Designing a nanobody against a Clostridium HMA domain

The target is an HMA domain-containing protein from Clostridium: MAKFKIEMNGMSCMHCVGHVKNAFEDCGKVRGMDVEINKAVIEGDLTEEEIKDIIEDEGYDVVKIEKID

The starting binder is this nanobody, numbered sequentially along its chain: EVQLVESGGGLVQPGGSLRLSCAASGFIHPGARLSWVRQAPGKGLEWVATISGIRSITDYVDSVQGRFTISRDNAKKSLYLQMNSLRAEDTAVYYCARARRIRGHDEYSIDKRGQGTLVTVSS

Computed backbone of the complex, before any changes:
Amino acid sequence: MAKFKIEMNGMSCMHCVGHVKNAFEDCGKVRGMDVEINKAVIEGDLTEEEIKDIIEDEGYDVVKIEKID
Amino acid sequence: EVQLVESGGGLVQPGGSLRLSCAASGFIHPGARLSWVRQAPGKGLEWVATISGIRSITDYVDSVQGRFTISRDNAKKSLYLQMNSLRAEDTAVYYCARARRIRGHDEYSIDKRGQGTLVTVSS
Repeated sequence: MAKFKIEMNGMSCMHCVGHVKNAFEDCGKVRGMDVEINKAVIEGDLTEEEIKDIIEDEGYDVVKIEKID
Repeated sequence: EVQLVESGGGLVQPGGSLRLSCAASGFIHPGARLSWVRQAPGKGLEWVATISGIRSITDYVDSVQGRFTISRDNAKKSLYLQMNSLRAEDTAVYYCARARRIRGHDEYSIDKRGQGTLVTVSS
């Protein structure tokens, strides 16, 4: 179980937050999330590569991923 | 980089059945949206079906509803299309595709597709 702090770009409204929330829910590997415009904290059994791919599938850019122990 | 390879096409009589497979290699997360699209001779690309990630929510073009079933096996990184009650108008090259959301929209574009598999429905 790992916790990640993520900075994104390209989100302009709360519908964009919903897109990202739904995408993480649909991967089935997330146990906790807090998603805001261009920011997220995700707790789950995920790699940085998976996190990046999930966010990019929704049309947004990943600026930084930081693993928080 | 994901690579998609379709298989299972062939010649089949009207009313017959075929099962198409798509093997994904490389990286693909379990929530990725996967679709089947097809191109009939002399025609443009037509969307056929889409399946969402773990919730496995499916959607179909009206002309195949009730005859085709899309499914996925995330452990095998595979996508399937079961085609029953085939008709001559189903003749096409079938492609497996990954779809990505258009930023800020509820629409999707085709991000990646395979080389296709030919299905011919003829007597």

All the structures and outcomes here come from computation, not from experiment.

The first variant carries Ser52→Arg in the binder's CDR2 loop, where the serine only grazes the target's Asp26. What follows for predicted binding is enhancement. Arg52 finds no lasting partner in this model, while contact with target Cys27 passes from the binder's Pro30 to its Ile54. A positive charge near the acidic Asp26 may be what helps. This variant becomes the incumbent, the design on which the next replacements are made.

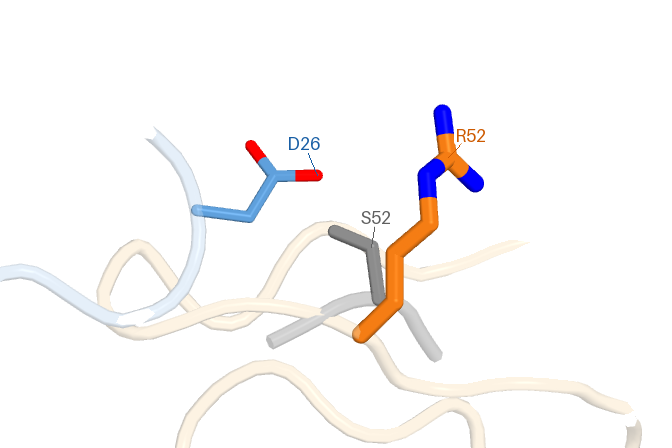
Ser52→Arg beside target Asp26, with the old side chain gray, the new one orange and the target blue. Throughout, dashed lines are the polar contacts of just the one model drawn; the text goes by what most predictions agree on, which may be fewer bonds.

Gly31→Asn adds a side chain in CDR1, where the glycine lightly brushes target Asp26 and Cys27. The modelled interaction suffers, and the incumbent stays. The variant cannot be placed reliably on the target, so its contacts are unknown, but there may be little room at this position.

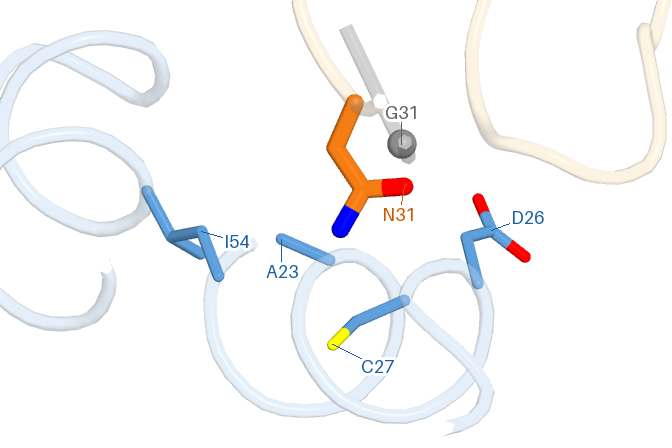
Gly31→Asn with target Ala23, Asp26, Cys27 and Ile54.

Arg101→Leu replaces a CDR3 residue that hydrogen-bonds to target His19, forms a salt bridge with Glu58, rests against both, and pairs its backbone with that of Asp57. For this variant, predicted affinity declines sharply. No dependable binding arrangement emerges, probably because leucine offers neither the charge nor the side-chain hydrogen bonding that this polar patch accepts. Arg101 is kept.

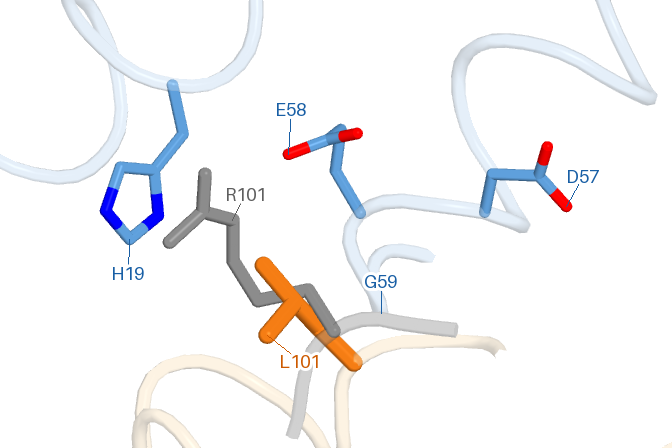
Arg101→Leu with target His19, Asp57 and Glu58.

Ala99→Leu/His105→Thr alters CDR3 at an alanine with no stable target contact and a histidine that just reaches target His19. The result is a gain in computed binding. Leu99 and Thr105 are no more engaged than their predecessors. Nearby, the binder's Arg100 trades salt bridges with target Asp53 and Asp57 for a hydrogen bond to the backbone of Glu56, and the binder's Asp111 comes close to the similarly charged Asp57. These contacts do not readily explain the gain. Both replacements join the incumbent.

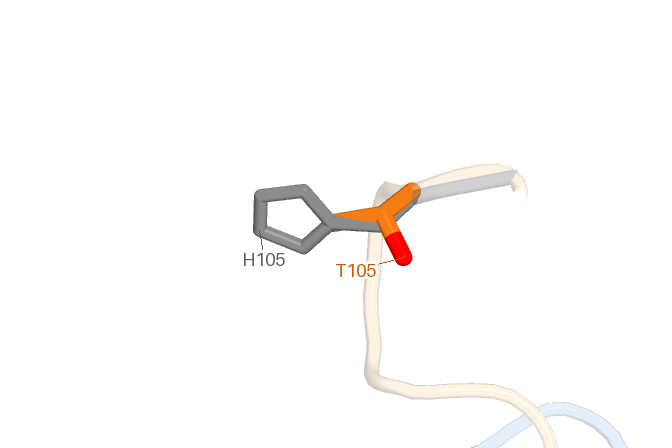
His105→Thr, with no target residue close enough to draw.

Ile54→Val shortens a binder residue in CDR2 that lies against target Asp26, Cys27 and Gly28 and shares a backbone hydrogen bond with Asp26. The predicted interaction is essentially unaffected. Valine gives up the packing against Asp26, and the binder's Arg98 loses its salt bridge to target Asp53. The backbone bond and the contacts with Cys27 and Gly28 survive, which seems to be enough. The incumbent retains isoleucine.

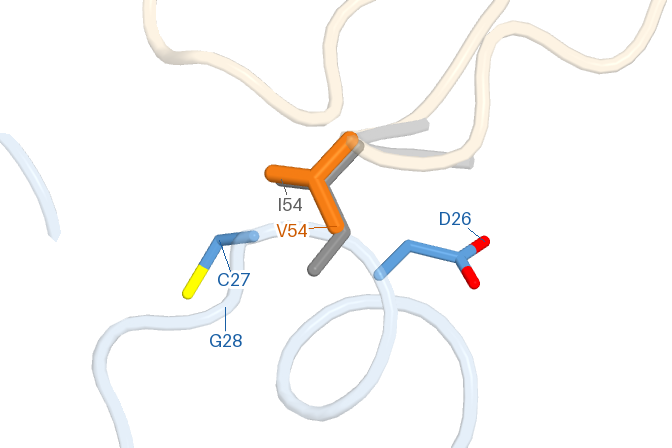
Ile54→Val with target Asp26, Cys27 and Gly28.

Next comes Arg52→Asn/Arg103→Asn. In the incumbent, Arg52 now forms a salt bridge with target Asp26. Arg103, in CDR3, stretches across target Gly10, Gly59 and Tyr60, hydrogen-bonds to the Gly59 backbone and pairs with Asp61. Expected affinity declines. Asn52 has no regular partner, while Asn103 bonds to the backbones of Gly10 and Gly59 and still meets Tyr60. Losing positive charge against acidic residues is the likely cost, though it cannot be divided between the positions. Both arginines stay.

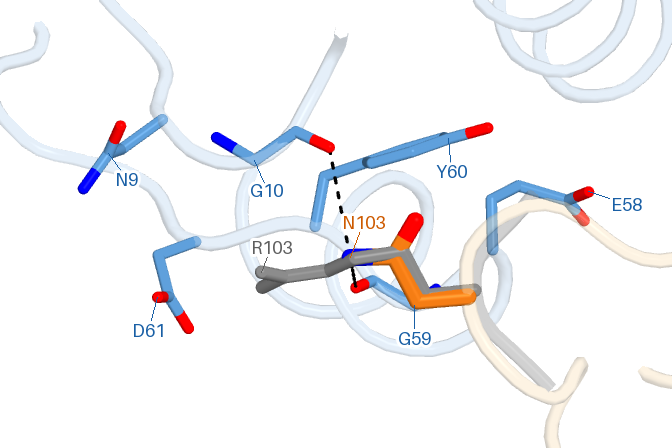
Arg103→Asn with target Gly10, Gly59, Tyr60 and Asp61.

The binder is next changed by His29→Val, at a CDR1 histidine that sits against the target's Asp53 and Ile54 and hydrogen-bonds to its Asp57. What follows is a severe impairment of predicted binding. The modelling yields no convincing complex, and the replacement is dropped. Histidine probably suits this spot because its ring can both pack and hydrogen-bond, whereas valine's short, branched side chain can only pack.

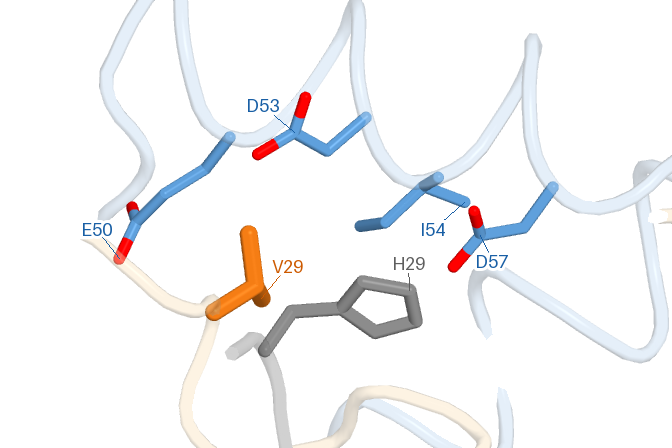
His29→Val with target Asp53, Ile54 and Asp57.

Arg101→His/Gly104→Asp changes the CDR3 arginine that engages target His19, Asp57 and Glu58, along with a glycine that skims target Cys16, His19 and Tyr60. The computed interaction suffers badly, and the binder's placement becomes uncertain. Histidine is shorter than arginine and mostly neutral, and aspartate brings negative charge toward an acidic surface, so either could be responsible. Neither is kept.

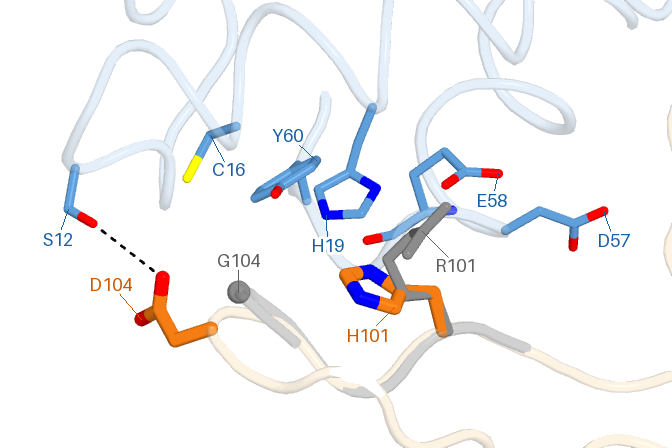
Arg101→His/Gly104→Asp with target Cys16, His19, Asp57, Glu58 and Tyr60.

Phe27→Asn/Thr105→Asn replaces a CDR1 ring resting on target Glu50 and Asp53 and the CDR3 threonine at the edge of target His19. Predicted affinity holds steady. Asn27 makes no persistent contact, and Asn105 stays as peripheral as threonine was. This suggests that the phenylalanine's packing contributes little, unless the replacements offset each other. The incumbent is unchanged.

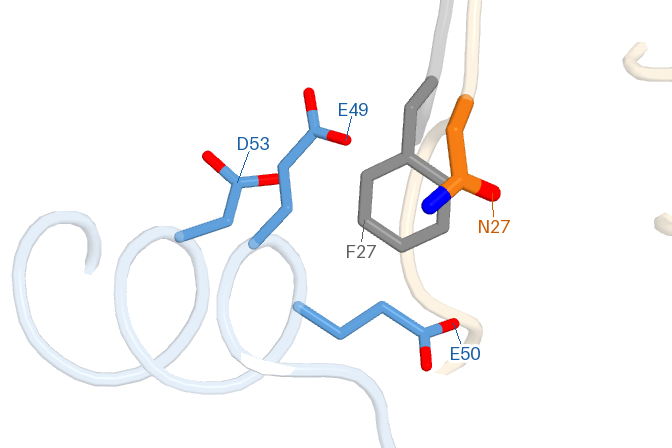
Phe27→Asn with target Glu49, Glu50 and Asp53.

Asp106→Lys reverses the charge of a CDR3 residue that hydrogen-bonds to target His19. The consequence is a large loss of modelled binding, with no trustworthy structure to inspect. Lysine's charged amine cannot accept a hydrogen bond as aspartate can, and it may repel the binder's Arg101, which holds the same histidine. Even an acidic target apparently does not welcome positive charge everywhere. Asp106 remains.

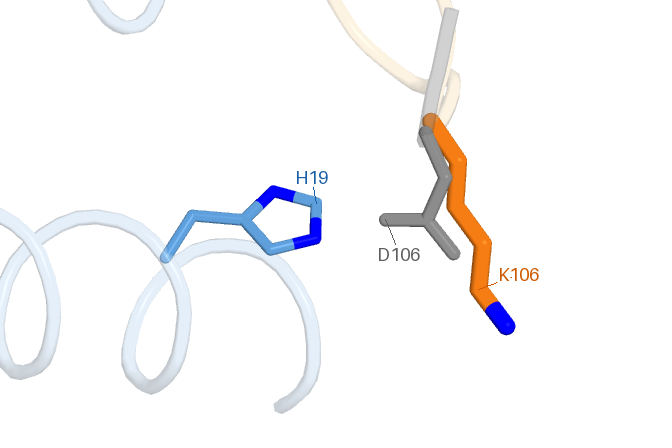
Asp106→Lys with target His19.

Ile54→Tyr puts an aromatic ring where the binder's isoleucine covers target Asp26, Cys27 and Gly28. The predicted interaction benefits. Tyr54 keeps a backbone hydrogen bond to Asp26, leans on Asp26 and Cys27, and reaches target Glu50 with a new hydrogen bond. The broader ring, its hydroxyl or both could account for the gain, and Tyr54 is carried forward.

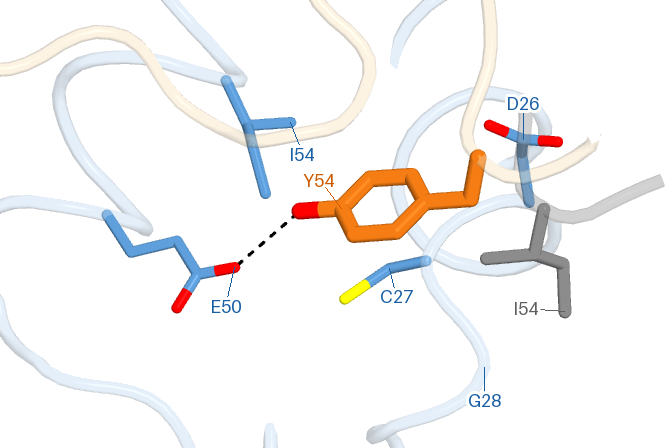
The binder's Ile54→Tyr with target Asp26, Cys27, Gly28 and Glu50.

Phe27→His/Tyr54→Val replaces that tyrosine together with the CDR1 phenylalanine, which here lies along target Glu49, Glu50 and Asp53. Computed affinity declines. His27 touches Glu50 and hydrogen-bonds to it, while Val54 bonds backbone to backbone with target Asp26 but packs against only Cys27 and Gly28. The binder's Arg98 also loses its salt bridges to target Asp53 and Asp57. Since valine earlier matched isoleucine and tyrosine beat it, removing the tyrosine is the likelier cause. The incumbent stands.

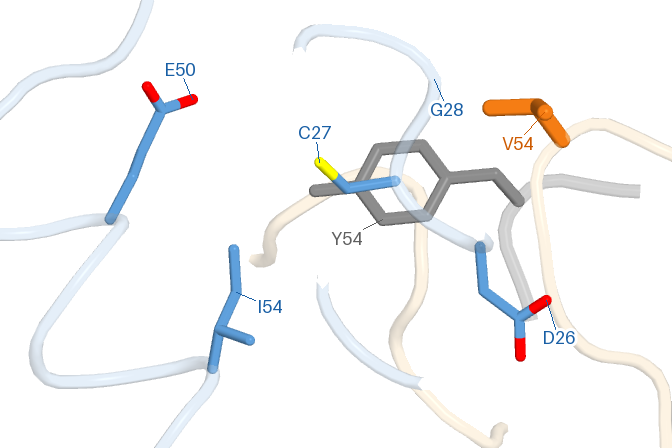
Tyr54→Val with target Asp26, Cys27, Gly28 and Glu50.

Pro30→Leu/Gly53→Arg enlarges a CDR1 proline in glancing contact with target Glu50 and a CDR2 glycine that just meets target Asp26. What follows is a steep fall in predicted binding, and the variant is set aside. No well-defined complex is found, so contacts offer no explanation. Proline and glycine often set the shape of a loop, and replacing either might distort the binding surface.

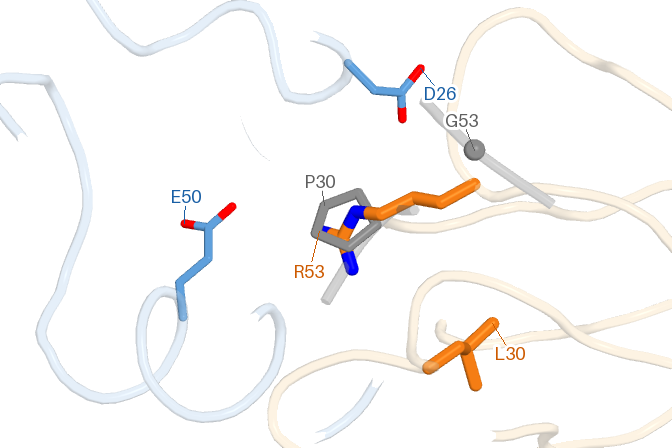
Pro30→Leu/Gly53→Arg, overlaid on the incumbent's pose, with target Asp26 and Glu50.

Arg103→Ile swaps out the CDR3 arginine that spans target Gly10, Gly59 and Tyr60 to reach Asp61. The modelled interaction suffers greatly, leaving the binder without a clear position on the target. Isoleucine's side chain can form neither a salt bridge nor the hydrogen bonds available to asparagine, which suggests that this site needs polar groups as well as packing. Arg103 is retained.

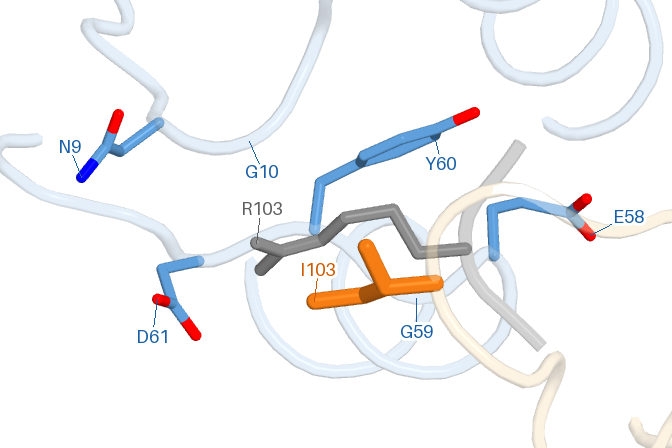
Arg103→Ile with target Gly10, Gly59, Tyr60 and Asp61.

Phe27→His/Asp111→His changes the ring beside target Glu49, Glu50 and Asp53, plus a CDR3 aspartate with no consistent target contact. Expected affinity improves. His27 again rests on Glu50 and hydrogen-bonds to it, while His111 has no regular partner. The binder's His29 gains contact with target Cys27, and its Arg98 loses the salt bridge to Asp53. The new hydrogen bond may help, as may removing a negative charge seen earlier near target Asp57, but neither replacement is tested alone. Both enter the incumbent.

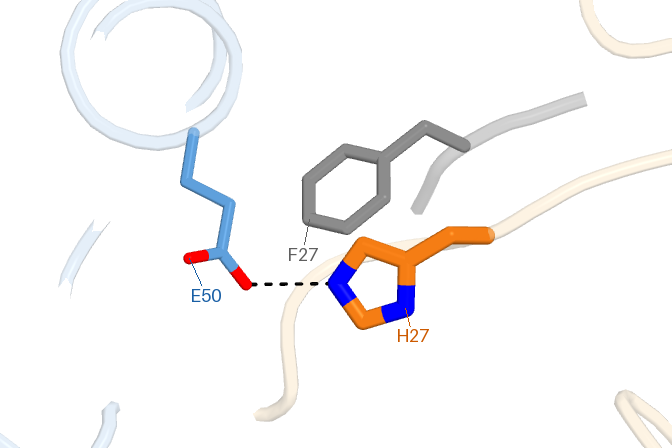
Phe27→His with target Glu50, the earlier binder overlaid on the variant's pose.

Gly31→Asn/Gly53→Asn gives side chains to glycines in CDR1 and CDR2, both of which brush target Asp26, with Gly31 also near Cys27. Predicted binding is heavily impaired. Asn31 does hydrogen-bond to the backbone of target Ala23 and press against Asp26 and Cys27. However, the binder's His29 loses Cys27, and its Tyr54 loses the backbone pairing with Asp26. The added bulk seems to win new contacts by displacing more useful ones, and both glycines stay.

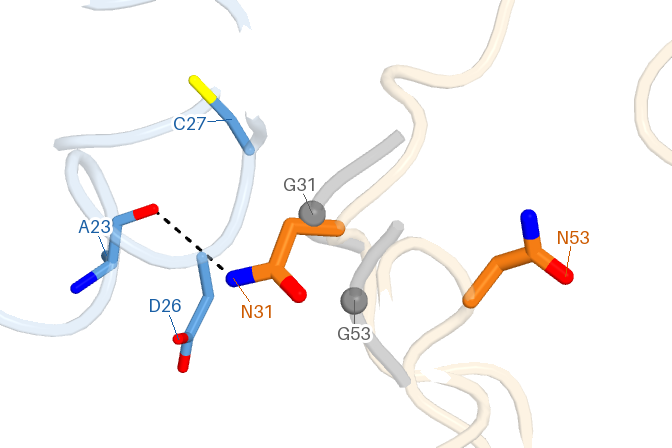
Gly31→Asn/Gly53→Asn with target Ala23, Asp26 and Cys27.

Tyr54→Phe removes the hydroxyl from the CDR2 tyrosine, which now covers target Asp26, Cys27 and Gly28 and pairs with the Asp26 backbone, without its earlier bond to Glu50. The computed interaction is about the same. Phe54 reproduces these contacts, suggesting that the ring matters more than the hydroxyl. The incumbent keeps tyrosine.

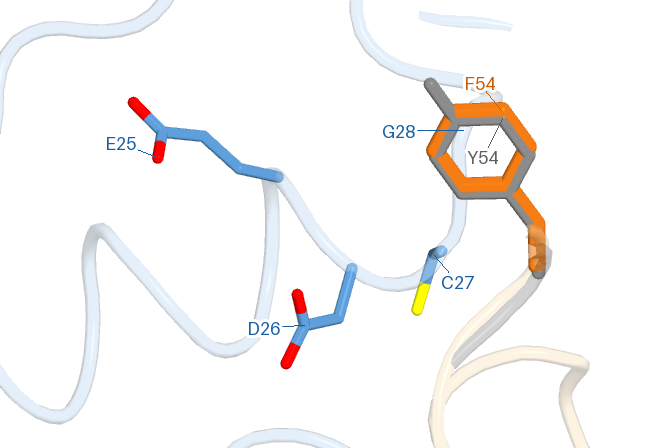
Tyr54→Phe with target Glu25, Asp26, Cys27 and Gly28.

The best design overall carries Phe27→His/Ser52→Arg/Ile54→Tyr/Ala99→Leu/His105→Thr/Asp111→His. It is predicted to bind far better than the starting nanobody, and its interface is modelled with confidence.

Its sequence is: EVQLVESGGGLVQPGGSLRLSCAASGHIHPGARLSWVRQAPGKGLEWVATIRGYRSITDYVDSVQGRFTISRDNAKKSLYLQMNSLRAEDTAVYYCARLRRIRGTDEYSIHKRGQGTLVTVSS

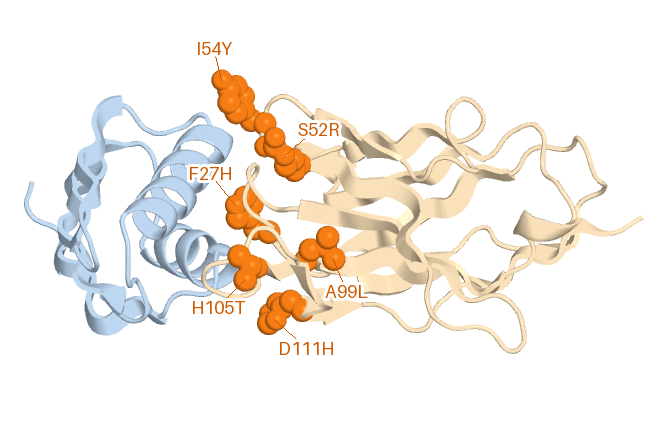
The final complex, with the target pale blue, the binder pale orange and the side chains that differ from the start as orange spheres.

The predictions favor a binder that meets this target's acidic residues with well-placed arginines. The clearest cases are Arg101, at target His19, Asp57 and Glu58, and Arg103, which crosses target Gly59 and Tyr60 to Asp61. In support, the binder's Arg33, Arg52 and Arg98 pair with target Glu58, Asp26 and Asp57 respectively, and its Arg100 bonds to the backbone of target Glu56. The models also favor particular hydrogen-bonding side chains: His29 facing target Asp57, and Asp106 facing target His19. Binder position 54 does best with an aromatic ring over target Asp26 to Gly28, while positions 27 and 105 appear more tolerant.

The predictions argue against aliphatic side chains at binder positions 29, 101 and 103, and against a positive charge at 106. They favor leaving Gly31 as it is, and probably Pro30 and Gly53 too, although those are only replaced alongside other residues.